# Designing a minibinder against NADH dehydrogenase I subunit E

The target is NADH dehydrogenase I subunit E from Haloarculaceae.

Target sequence: MATLDRVKQSLRSEESDVGADSGVIPADAGVGDVCDEEVATVREILVDVPTAKEGVIPALQDVQEAYGYLPKFTMELIAEHTGTSMAHVYGTASFYSQFHMEPRGDHTIKVCTGTACHVKGADEVSEAFCDELDVDLEEVTDDGQFTVDHVRCIGACSLAVAVMVGDEVYGDVQPDEVDEVIEEYR

Starting binder: SLERIRAIAARIRDPRAREILYRIFERGEPPSRRDIIIFIRAAIKAGLSPKNTYEIALFLRAARDAQ

All structures and binding effects here are computed, not measured.

## Helices 3 and 4 and their connecting loop

Trial 1. In the computational model, does the binder substitution I44W tighten or loosen the complex?

Result: It loosens the modelled complex, so the starting design remains the baseline. I44, in helix 3, rests against target Y67, whereas the tryptophan variant cannot be placed reliably. A broad, rigid ring may fit poorly here.

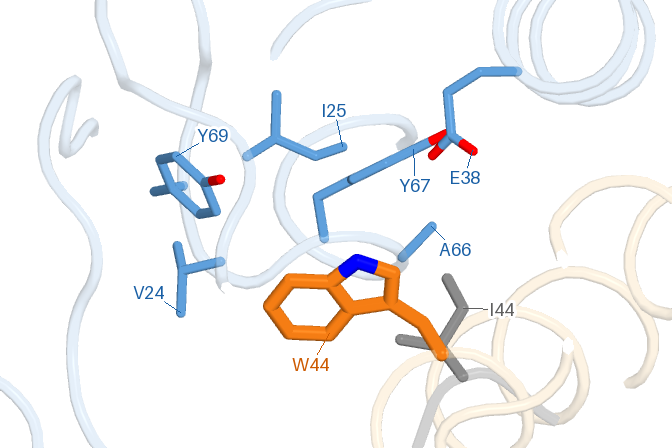
I44W near target E38, A66 and Y67, with the old side chain gray, the new one orange and target residues blue. In every panel, a dashed line is a polar contact in that particular model; some don't hold up in repeat predictions, and the text doesn't count them.

Trial 2. Do R34G, R41E and K51I together help predicted binding, hurt it or leave it unchanged?

Result: They hurt badly. In baseline helix 3, R34 forms a salt bridge with target E65 and R41 meets target A66; K51, in helix 4, grazes target S13, E14 and E37. The variant has no dependable placement. Losing positive charge beside an acidic surface is a plausible cause, but no single substitution can be blamed.

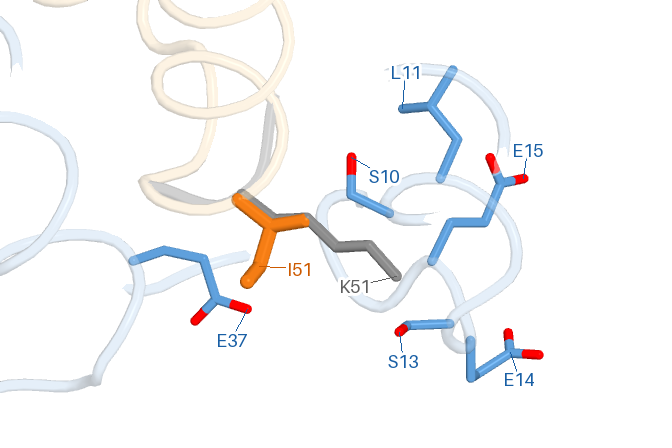
K51I laid onto the baseline pose, near target S13, E14 and E37.

Trial 3. In predicted binding, is R64A an improvement or a regression?

Result: Neither; it performs on par and is not kept. Helix 4 loses the salt bridge from R64 to target D48. As the binder shifts, its R33 pairs with D48 instead, which may compensate.

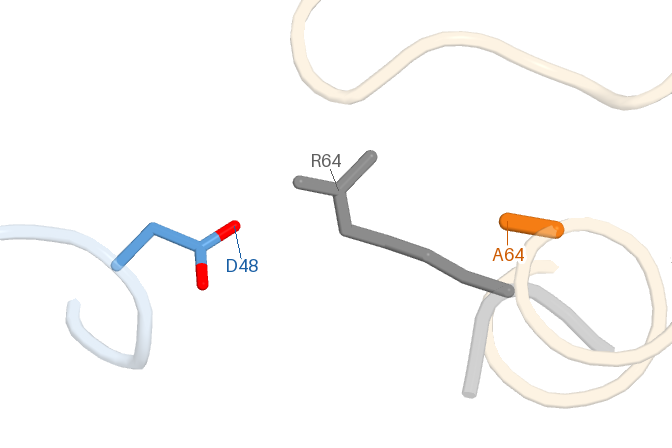
R64A beside target D48.

Trial 4. Does R61W tighten or loosen the modelled complex?

Result: It loosens it. R61, in helix 4, forms salt bridges with target E44 and D48, hydrogen-bonds to the E44 backbone and lies against target V47. Tryptophan cannot supply that charge pairing, which may explain why no reliable arrangement emerges.

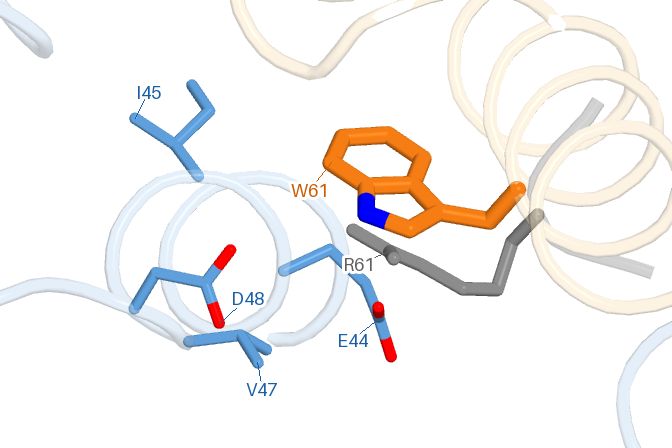
R61W among target E44, I45, V47 and D48.

Trial 5. Is S49Y predicted to be helpful, harmful or neutral?

Result: Very harmful. S49 sits in the loop between helices 3 and 4, against target D17. With tyrosine, the binder's position becomes uncertain, perhaps because this turn has little room for a ring.

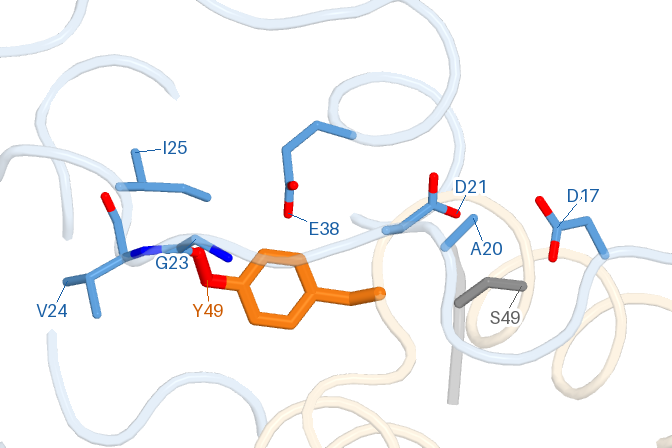
S49Y near target D17, D21 and I25.

## Helix 1 and the contacts around target Y67

Trial 6. For computed binding, is R4S an improvement or a regression?

Result: An improvement, and it becomes the baseline. R4, in helix 1, leans on target L11, while serine has no lasting contact. The binder repositions and its R33 gains a salt bridge with target D48, so the benefit may be indirect.

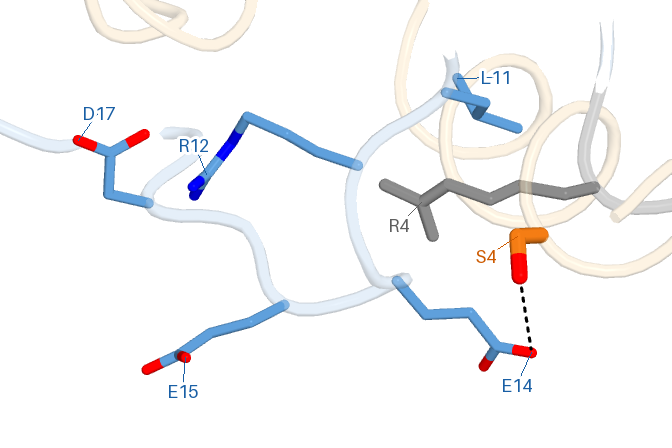
R4S near target L11, R12 and E14.

Trial 7. In the model, does I44R tighten or loosen the complex?

Result: It loosens the modelled complex greatly. Isoleucine offers target Y67 a compact hydrophobic surface, whereas arginine is long and charged. The variant yields no trustworthy placement, so contacts cannot show why it suffers in this background.

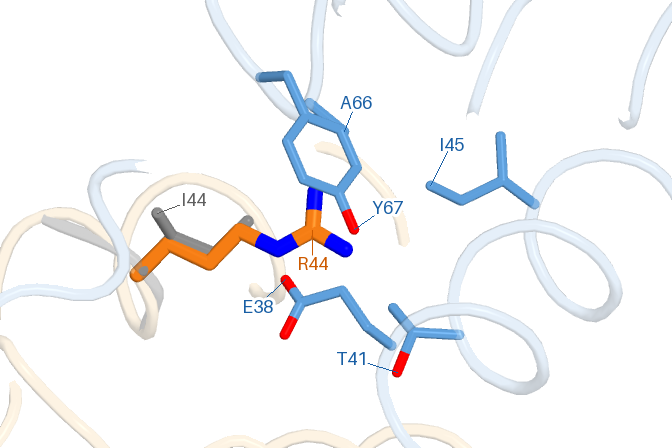
I44R laid onto the baseline pose, near target E38, T41 and Y67.

Trial 8. Do S1N, I44M and K51H together help, hurt or make no difference to predicted binding?

Result: They hurt. M44 retains the contact with target Y67 and adds A66. At the binder's N terminus, N1 newly brushes target K8, while H51, like lysine, makes only glancing contact. Binder I8 and I37 also gain contacts with target E14 and I45, respectively. These additions do not explain the decline.

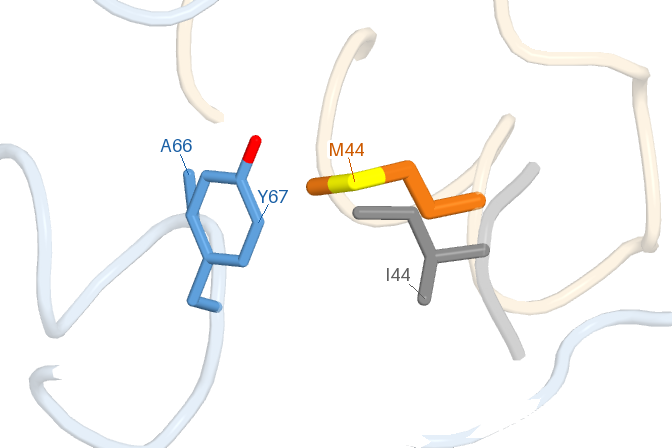
I44M beside target A66 and Y67.

Trial 9. Is the combination of R11A, I44L and P50A a predicted improvement or a regression?

Result: A regression. In helix 1, alanine gives up the contact between R11 and target V18. At the start of helix 4, A50 keeps proline's contact with target E38 but loses C35. L44 still meets target Y67, and the binder shifts. Reduced packing may be responsible, though the substitutions are not separated.

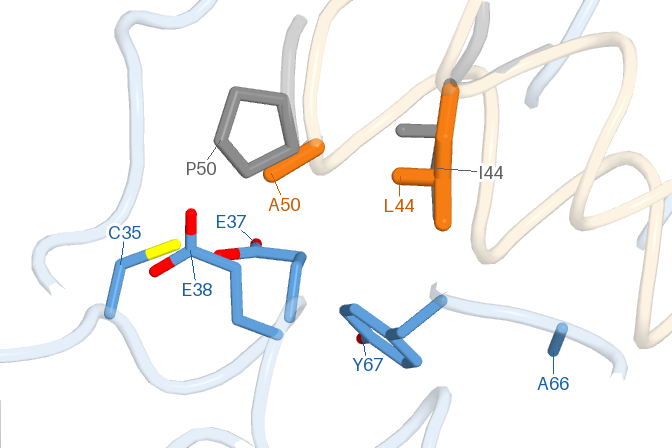
P50A and I44L near target C35, E38 and Y67.

Trial 10. Do S1D, I40V and A66Q together tighten or loosen the modelled complex?

Result: They loosen it. In helix 3, the shorter V40 keeps target T41 but trades target I45 for A66. At the binder's ends, D1 skims target K8 and R12, while Q66 reaches target L4 and hydrogen-bonds to the target M1 backbone. The binder moves, its R61 replacing R33 as a partner of target D48 and gaining a hydrogen bond to the target E44 backbone. These mixed changes single out no cause.

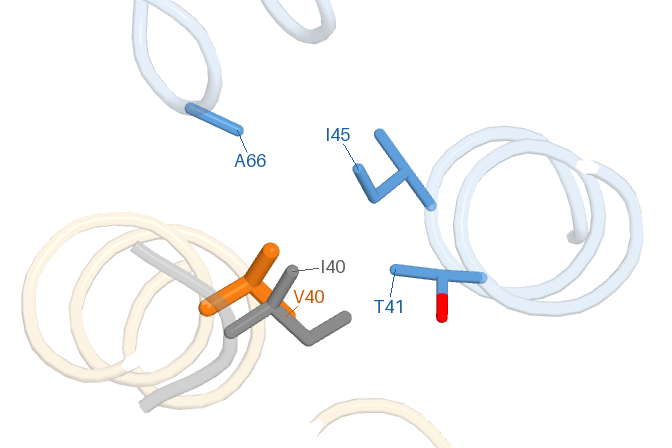
I40V among target T41, I45 and A66.

## Along helix 4 and across to helix 3

Trial 11. Is N52H helpful, harmful or neutral for predicted binding?

Result: Neutral, so the baseline stands. N52, in helix 4, only brushes target D17, and histidine finds no consistent partner. Little appears to be lost or gained.

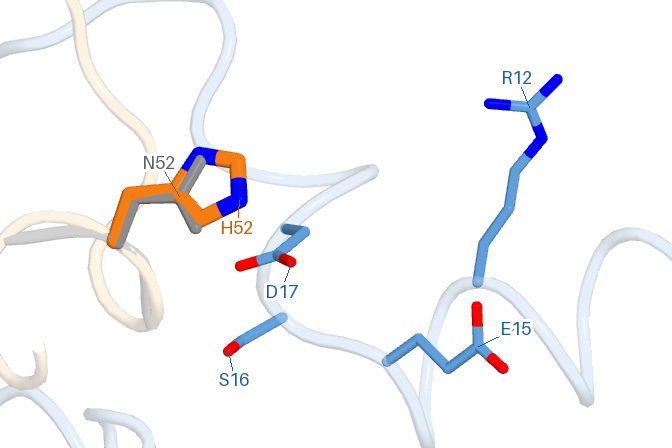
N52H near target R12, E15, S16 and D17.

Trial 12. In predicted binding, is A62L an improvement or a regression?

Result: An improvement, and it joins R4S in the baseline. This helix 4 alanine hardly reaches target V7, whereas leucine settles against it. The added hydrophobic contact plausibly outweighs the loss of contact between binder R11 and target V18.

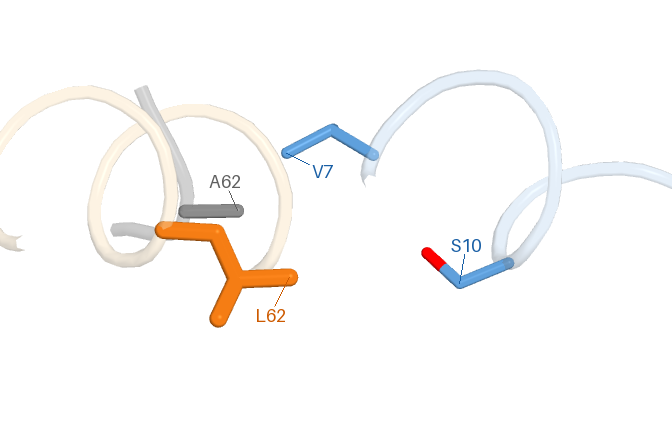
A62L beside target V7 and S10.

Trial 13. Does Y54M tighten or loosen the computed complex?

Result: It loosens it greatly. Y54, in helix 4, spans target E37, A40 and E44. Methionine keeps E37 and A40 but misses E44, and the binder shifts. The flat ring may brace this target helix better than a flexible chain can.

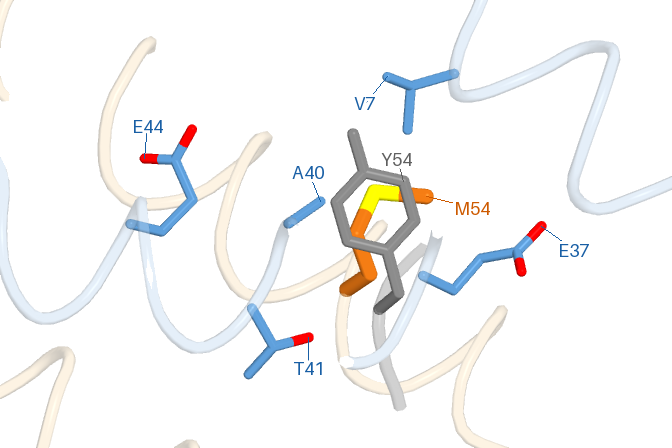
Y54M near target E37, A40 and E44.

Trial 14. Is E55Y expected to help binding, hurt it or be neutral?

Result: It is neutral in the model and is not kept. E55, in helix 4, has no persistent contact in the baseline. Tyrosine reaches target S10 and L11 as the binder moves, but the extra packing brings no clear benefit.

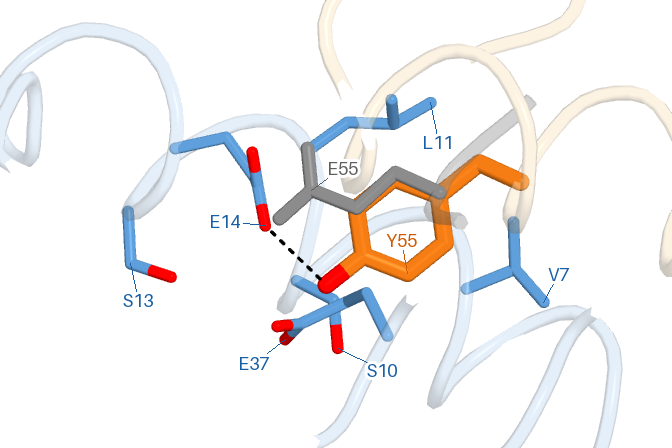
E55Y near target S10, L11 and E14.

Trial 15. For predicted binding, are I38R, I44R and T53I together an improvement or a regression?

Result: An improvement, and all three are kept. R44 preserves the contact with target Y67 and adds a salt bridge to target E38. Also in helix 3, R38 grazes target E65, where isoleucine had no regular partner. In helix 4, I53 only skims target T41, as threonine does. The binder shifts, bringing its S4 against target L4 and its I8 against target L4 and V7.

I44R alone fares very poorly in trial 7, so its effect seems to depend on I38R, T53I or the intervening A62L. No substitution can take sole credit.

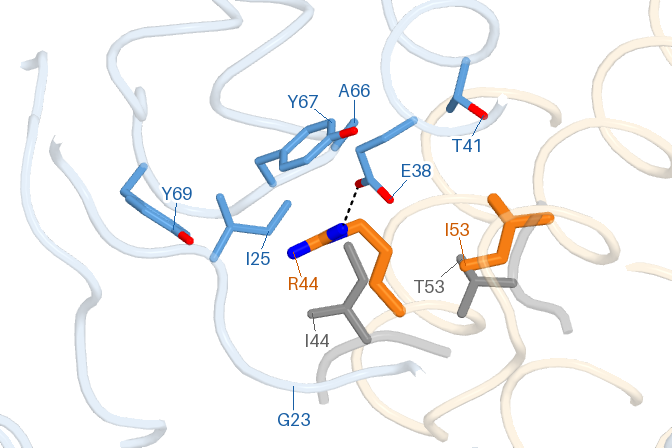
I44R and T53I near target E38, T41 and Y67.

## The whole interface

The best design carries R4S, I38R, I44R, T53I and A62L. It is predicted to bind far better than the starting design, with a confidently modelled interface.

Final binder: SLESIRAIAARIRDPRAREILYRIFERGEPPSRRDIIRFIRAARKAGLSPKNIYEIALFLRLARDAQ

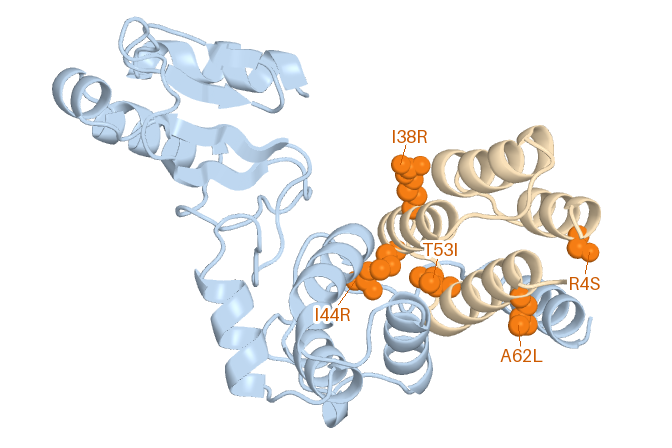
The final complex, with the target pale blue, the binder pale orange and side chains that differ from the start as orange spheres.

The predictions favor arginines facing the target's acidic residues. Binder R33 pairs with target D48 and D62, R34 with target E65, R61 with target E44, and R64 with target D48, although R64 appears dispensable. R44 pairs with target E38 but is favored only alongside the other retained substitutions.

They also favor shaped packing surfaces: isoleucines at binder positions 37 and 40 around target A66, proline at 50 against target C35, tyrosine at 54 across target E37, A40 and E44, and leucine at 62 near target V7. Single substitutions support the choices at 54 and 62; the others rest on contacts or combined changes. Small serines suit binder positions 4 and 49.

The predictions argue against tryptophan at binder positions 44 and 61, tyrosine at 49, methionine at 54, and removing the positive charges at 34, 41 and 51 together.